Student: The target is hydroxymyristoyl-ACP dehydratase from Thiodictyon.

Target sequence: MSGAGGFVIPGRHPALAGHFPNLPVVPGSLILEQVLAAWDGPFYALAFAKFHAPLSPNEPVQVRFEPPAGGAARADGLVAFRCLRANELICSGLIRVAPAQ

Starting binder: MTIEERQKLVKATIKFMIELEEKVNEYIKEYGSLENIEEQYRETAKMILDEIGMDEEIKEAFADFFMALLFQRSEEFVLDYEDGLKLRVIEDR

The two are predicted to dock like this:
Amino acid sequence: MSGAGGFVIPGRHPALAGHFPNLPVVPGSLILEQVLAAWDGPFYALAFAKFHAPLSPNEPVQVRFEPPAGGAARADGLVAFRCLRANELICSGLIRVAPAQ
Amino acid sequence: MTIEERQKLVKATIKFMIELEEKVNEYIKEYGSLENIEEQYRETAKMILDEIGMDEEIKEAFADFFMALLFQRSEEFVLDYEDGLKLRVIEDR
């Protein structure tokens, strides 16, 4: 069960139907949707994102934010996110949560 | 545009991309072939975007985003609505 900062995309997810014959891969759109849902706070831009490795259905993913929601904000208004599958980085990026100071 | 409105648009854009992927998959399943898969996905996405009346410049940006999300090729991208839509995919080589 995902808590704050985690998700699993089930193999039966509707968005996976027909995605790459013979190789079910979770599309990046679903990964980003889960990242944005995991952030507990306001945001208004995806300032940067990059995919590093493919994700298969049913693989648990941990989402980490730096700084975490409710932590000391960065002066530039950005929060970094990383998606980890068994300690392997699969996706990373920045969301904008406040104007730069 | 308010921060709340921009947040809604970013979320809606991601949701729209998921829906676009589903529609493209349905079309390819019914009418597609196993040849030139990436080209088929891109052209089908552009066809659907055309049907909803998307402007040509915006359509190309969305098609680039669609391909980056679907095939996940170490590409960098930005999605922001601060001063109108800013959607850009930066190829990582």

Every structure and binding effect here is computed, and none is measured.

In the first round, is E21D a predicted upgrade over the starting binder?

Tutor: No, it's a sideways move. The binder's Glu21, in helix 1, hydrogen-bonds to target Ser29, while the shorter Asp bonds to and rests against target His19. One polar contact seems to substitute for another. The starting binder remains the parent, the best design so far, which changes only when a variant beats it.

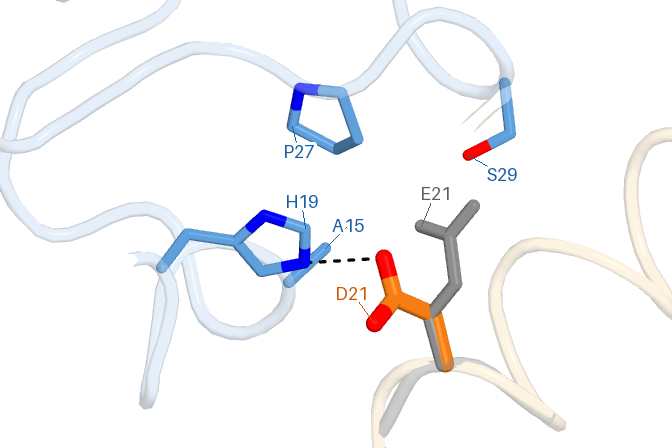
E21D near target His19 and Ser29, with the old side chain gray, the new one orange and target residues blue. Only one of the repeated predictions is pictured each time, with dashes for its possible hydrogen bonds; some don't hold up in repeat predictions, and the text doesn't count them.

Student: True or false: Q7A, F71Y and Q72D together weaken predicted binding.

Tutor: True. The binder's Gln7 and Gln72 hydrogen-bond to the backbone of target Phe43 and Val26, respectively, and neither replacement keeps its bond. Tyr71 also loses hold of target Phe20. Any of these losses could contribute.

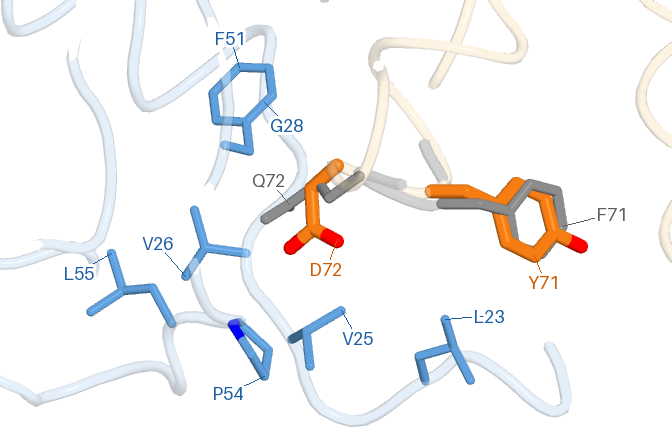
Q72D and F71Y with target Leu23, Val26, Gly28 and Phe51.

Student: Which way does predicted binding move with L79F?

Tutor: Downward. In the binder's first strand, either residue lies against target Leu46 and bonds to it backbone to backbone. However, binder Phe77 loses contact with that leucine, and binder Asp80 with target Ala45. The larger ring may disturb its neighbors' fit.

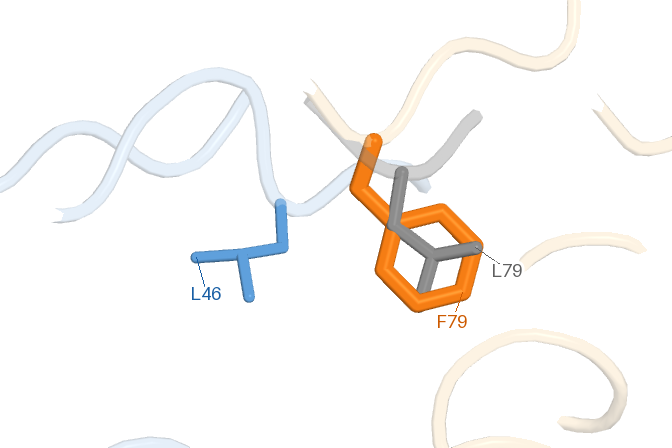
L79F beside target Leu46.

Student: Are K11F, L69T and F71I a predicted upgrade?

Tutor: No, a downgrade. The binder's Phe11 adds target Leu36 and Ala37 to its contact with Phe43, and Thr69 keeps leucine's partners, but Ile71 only grazes target Phe20. Extra nonpolar contact evidently doesn't guarantee a gain, though no single replacement can be blamed.

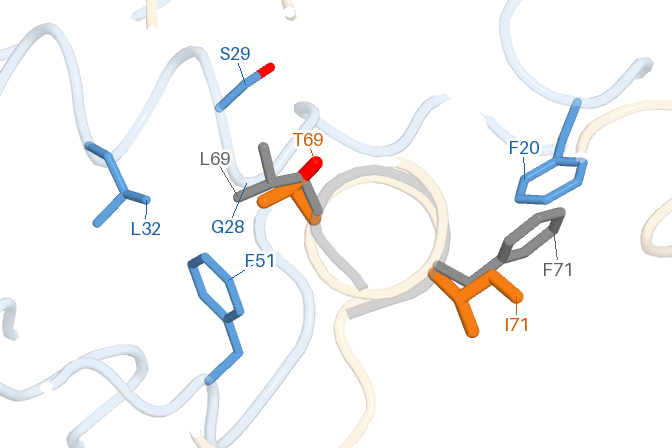
L69T and F71I with target Phe20, Gly28, Ser29 and Phe51.

Student: True or false: I3M, A68F and S74W make a weaker binder in the model.

Tutor: True. The binder's Met3 sits on target Tyr44 as isoleucine does, Phe68 gains contact with target Phe51, and Trp74 stays as peripheral as serine. These contacts don't explain the decline.

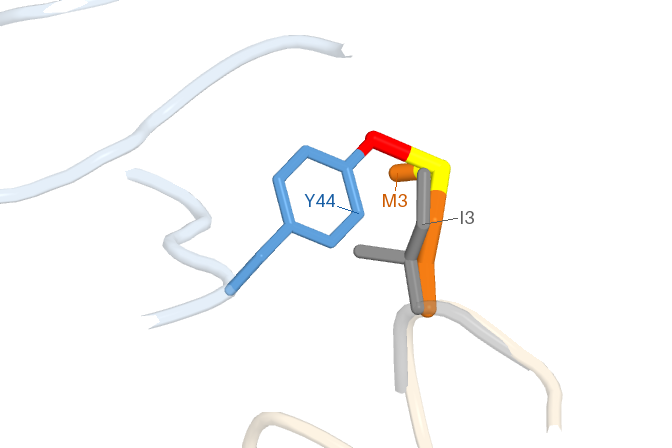
I3M beside target Tyr44.

Student: Where do R6K, I18E and L69M take predicted binding?

Tutor: Sharply downward. The binder's Lys6 still meets target Tyr44, and Met69 keeps leucine's contacts while adding target Leu32. Binder position 18 lies against target Ser29, Leu30 and Glu33, so glutamate there brings like charges together. Repulsion is a plausible cause, though this round doesn't isolate it.

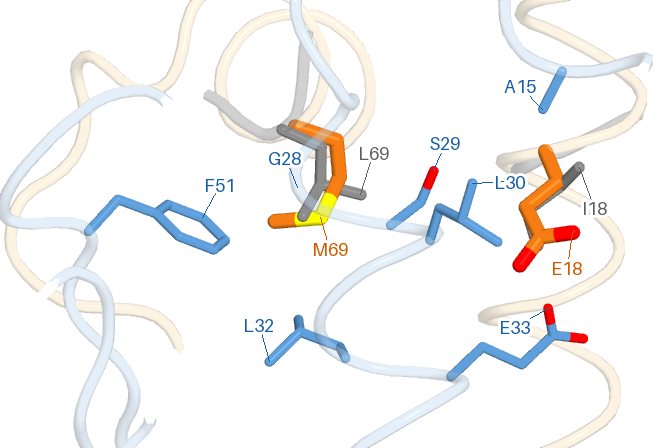
L69M and I18E with target Ser29, Leu30, Leu32 and Glu33.

Student: Is L70P expected to improve on the parent?

Tutor: No, it's a downgrade. The binder's Leu70, in helix 3, leans on target His19, whereas proline only brushes target Val25. Binder Glu21 also loses its bond to target Ser29, and binder Gln72 leaves target Phe51. Proline lacks a backbone amide hydrogen and may distort this end of the helix.

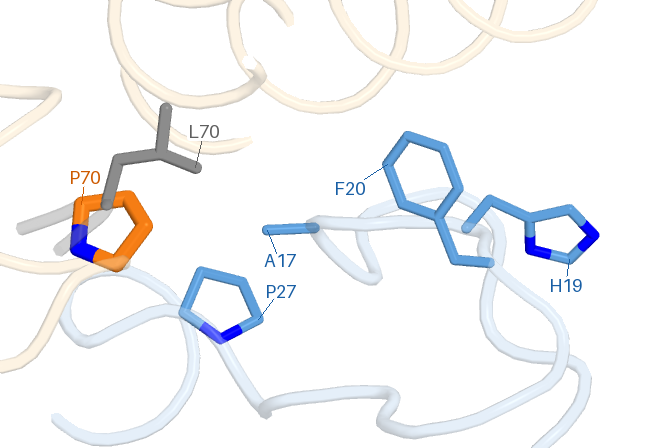
L70P with target Ala17, His19, Phe20 and Pro27.

Student: True or false: K15F, L69D and E75Y lower predicted affinity.

Tutor: True. The binder's Phe15 finds no stable partner. Asp69 hydrogen-bonds to the backbone of target Gly28 and Ser29 but gives up leucine's contact with target Phe51, which binder Tyr75 now touches. Placing a charge beside this nonpolar patch may be costly, but the effects can't be separated.

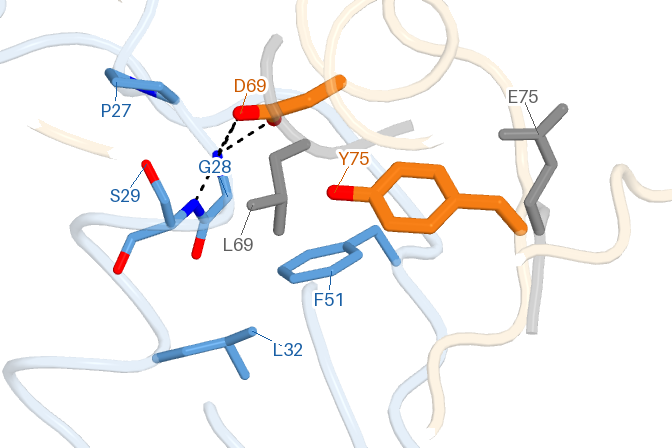
L69D and E75Y with target Pro27, Gly28, Ser29 and Phe51.

Student: Which direction does predicted binding move with F71Y alone?

Tutor: It stays about flat, so the parent is kept. Either ring rests on target Phe20, and the hydroxyl seems to add little. This suggests that round two's decline involves the glutamine replacements.

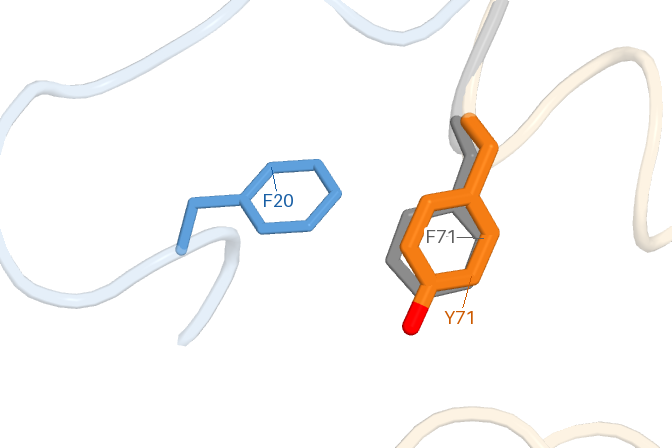
F71Y beside target Phe20.

Student: Are L69K, L79F and D80M an upgrade in the predictions?

Tutor: No, a large downgrade. The parent's three residues contact target Gly28, Ser29, Phe51, Leu46 and Ala45, but the variant has no reliable placement, so its contacts are unknown. L79F is already unfavorable alone, and a charged lysine near target Phe51 may compound that.

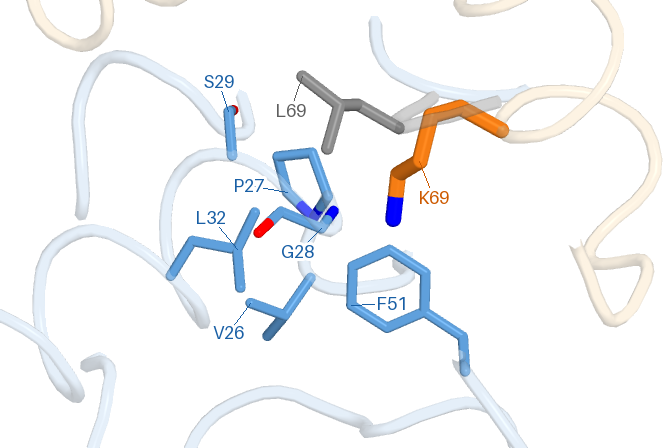
L69K laid onto the parent's pose, near target Gly28, Ser29, Leu32 and Phe51.

Student: True or false: I18D weakens modelled binding.

Tutor: True, and greatly. The binder can no longer be positioned with confidence. Aspartate would remove isoleucine's nonpolar surface from target Leu30 and put a negative charge near target Glu33, which fits the suspicion about I18E.

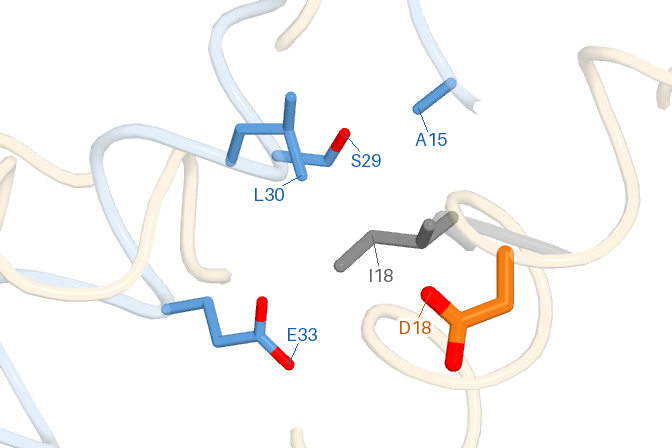
I18D laid onto the parent's pose, near target Ser29, Leu30 and Glu33.

Student: Which way does F77V shift predicted binding?

Tutor: Upward, and this becomes the parent. The binder's Phe77 touches target Leu32, Leu46, Ala49 and Phe51. Valine keeps only Ala49, including the backbone hydrogen bond. Meanwhile, binder Val78 gains target Phe48, Tyr41 and Phe71 settle on target Leu23, and Leu70 and Phe71 release target His19 and Phe20. Valine favors strands, and its smaller size may let the binder seat better.

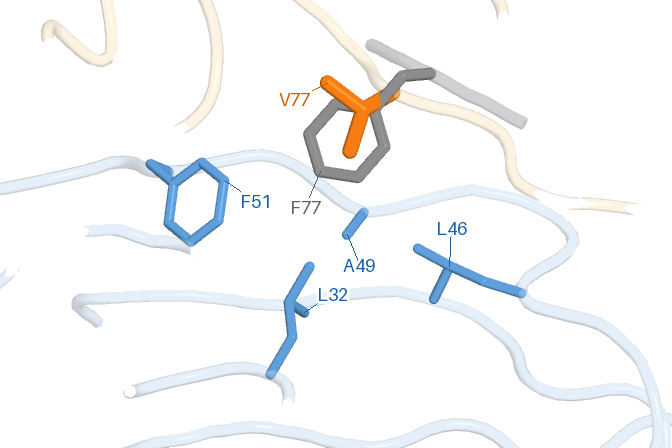
F77V with target Leu32, Leu46, Ala49 and Phe51.

Student: Are Y41R, E75Q and D80K a predicted upgrade on this new parent?

Tutor: No, a downgrade. In the binder's helix 2, Arg41 trades tyrosine's contact with target Leu23 for a bond to the backbone of target His19. Binder Phe71 also leaves Leu23, while positions 75 and 80 keep similar contacts. Uncovering that leucine may contribute.

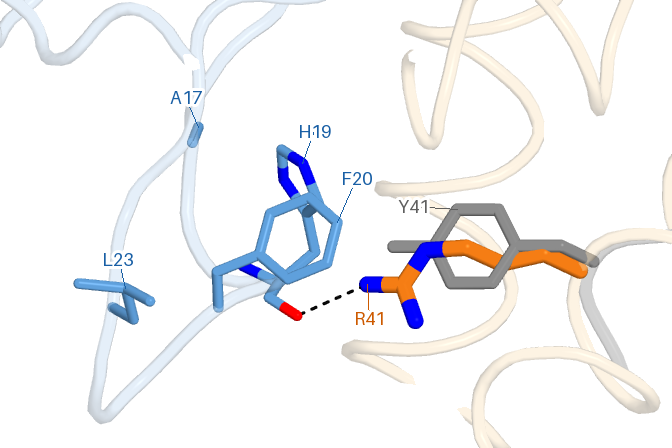
Y41R with target His19, Phe20 and Leu23.

Student: True or false: S33P, Q72E and E75I weaken computed binding.

Tutor: True. The binder's Pro33 has no lasting contact, and Ile75 gains a backbone bond to target Ala49. Glu72 loses glutamine's bond to the backbone of target Val26, perhaps because a carboxylate cannot donate a hydrogen bond. Binder Tyr41 and Phe71 leave target Leu23 too, so the cause is uncertain.

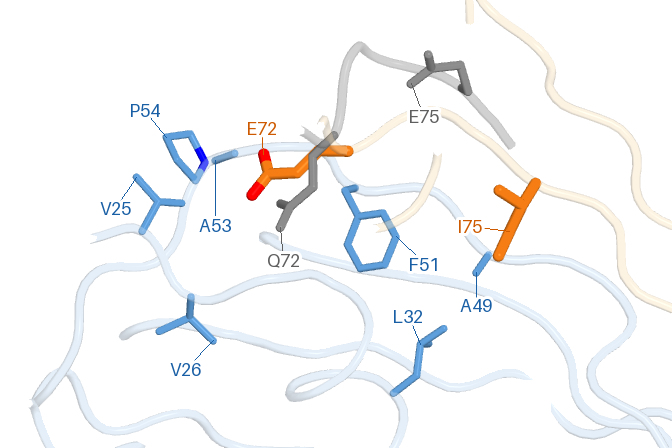
Q72E and E75I with target Val26, Ala49 and Phe51.

Student: Where does predicted binding go with I18Y?

Tutor: Far downward. Tyrosine hydrogen-bonds to target Glu33 and reaches target Ala15 but loses Ser29, and the binder's contacts with target Leu23 and Phe48 disappear. The ring may shift the whole binder. Together with the acidic variants, this suggests the site prefers a compact, nonpolar side chain.

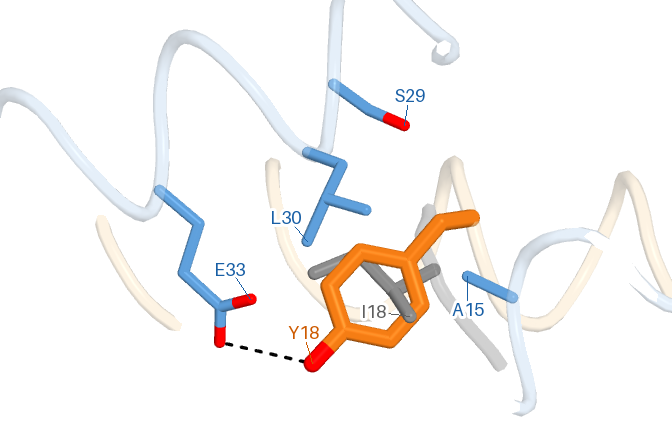
I18Y with target Ala15, Ser29, Leu30 and Glu33.

Student: Are L34E, E76K and V78I expected to beat the parent?

Tutor: Yes, it's an upgrade, and all three carry forward. The binder's Glu34 largely gives up leucine's contact with target Phe20. Position 76 moves from target Lys50 to Phe48, and Ile78 covers target Ala47 as well as Phe48. Fuller packing along the strand may help, but no replacement earns individual credit.

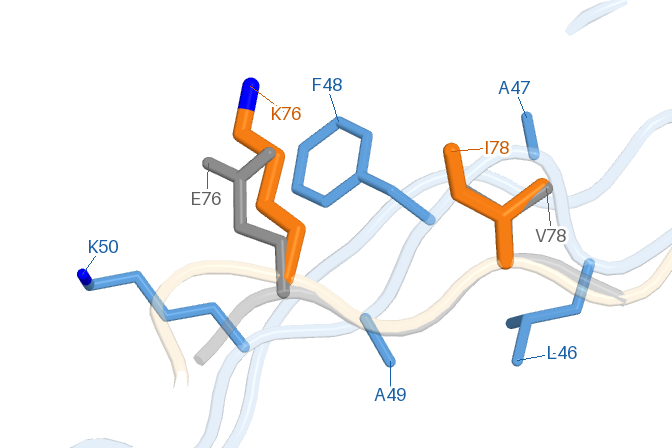
V78I and E76K with target Ala47, Phe48 and Lys50.

Student: True or false: L79I lowers predicted affinity.

Tutor: True. Isoleucine keeps both the packing and the backbone bond with target Leu46, so the contacts offer no clear explanation. Since phenylalanine also fares worse, leucine's particular shape may matter.

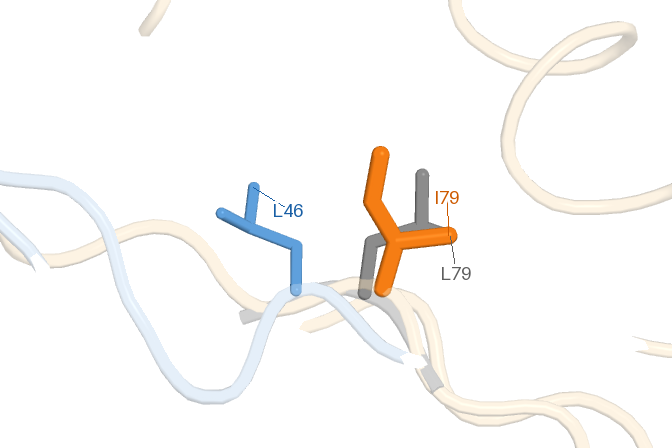
L79I beside target Leu46.

Student: Which direction does modelled binding take with R73L, E75D and L79I?

Tutor: Steeply downward. The binder's loop position 73 goes from slight contact to nothing steady, and Ile79 still meets target Leu46. The parent's Glu75 now forms a salt bridge with target Lys50, which the shorter aspartate loses. Binder Leu70 and Gln72 also leave target Leu23 and Pro24. These losses may add to the cost of L79I.

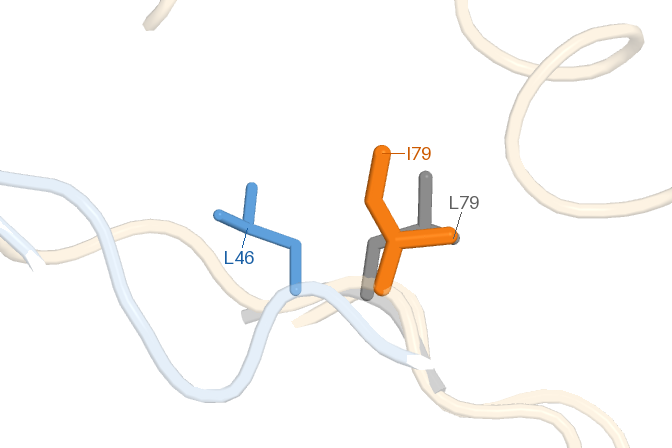
L79I, as part of the combined replacement, beside target Leu46.

Student: Are R6E, L70K and F71E a predicted upgrade?

Tutor: No, a large downgrade. The binder's Glu6 gains contact with target Tyr44, but Lys70 and Glu71 both abandon target Leu23, as does binder Tyr41. Binder Glu21 and Asn25 lose hydrogen bonds to target Ser29 and Leu16. Charged side chains probably make poor partners for the leucine, although the replacements aren't separated.

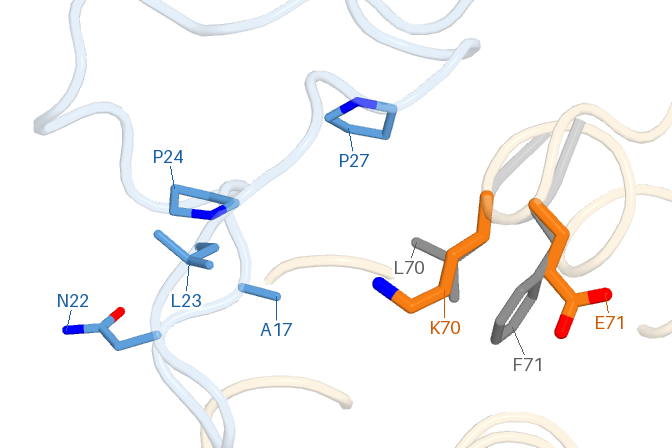
L70K and F71E with target Asn22, Leu23, Pro24 and Pro27.

Student: Which design is best overall?

Tutor: The one carrying L34E, E76K, F77V and V78I. It is predicted to bind far better than the start, with a confidently modelled interface.

Final binder: MTIEERQKLVKATIKFMIELEEKVNEYIKEYGSEENIEEQYRETAKMILDEIGMDEEIKEAFADFFMALLFQRSEKVILDYEDGLKLRVIEDR

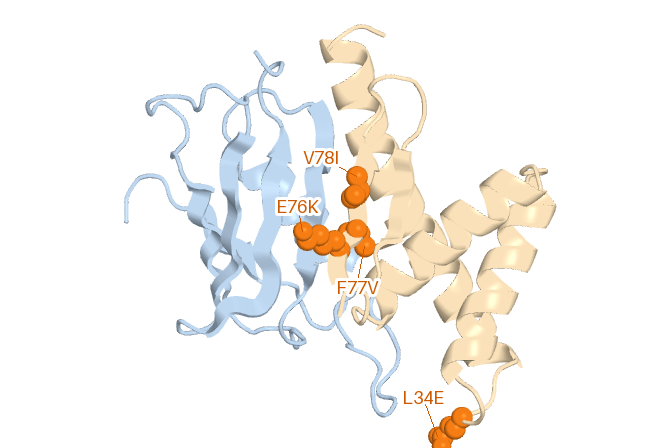
The final complex, with the target pale blue, the binder pale orange and side chains that differ from the start as orange spheres.

Student: What does this target want from a binder?

Tutor: The predictions favor a binder strand paired with target Leu46 and Ala49, with a small valine at 77 and leucine at 79. Beside them, binder Lys76 and Ile78 cover target Phe48, and Glu75 is long enough to reach target Lys50.

In helix 1, they favor compact, nonpolar Ile18 against target Leu30, with Gln7 and Glu21 hydrogen-bonding to target Phe43's backbone and Ser29. Binder Leu69 lies against target Gly28 and Phe51, while Gln72 bonds to target Val26's backbone. Hydrophobic binder residues at 41, 70 and 71 gather around target Leu23.

The predictions disfavor acids or a bulky ring at binder position 18, proline at 70, and phenylalanine or isoleucine at 79. Charges at 69 through 72 also look unfavorable, though that evidence comes only from combined replacements.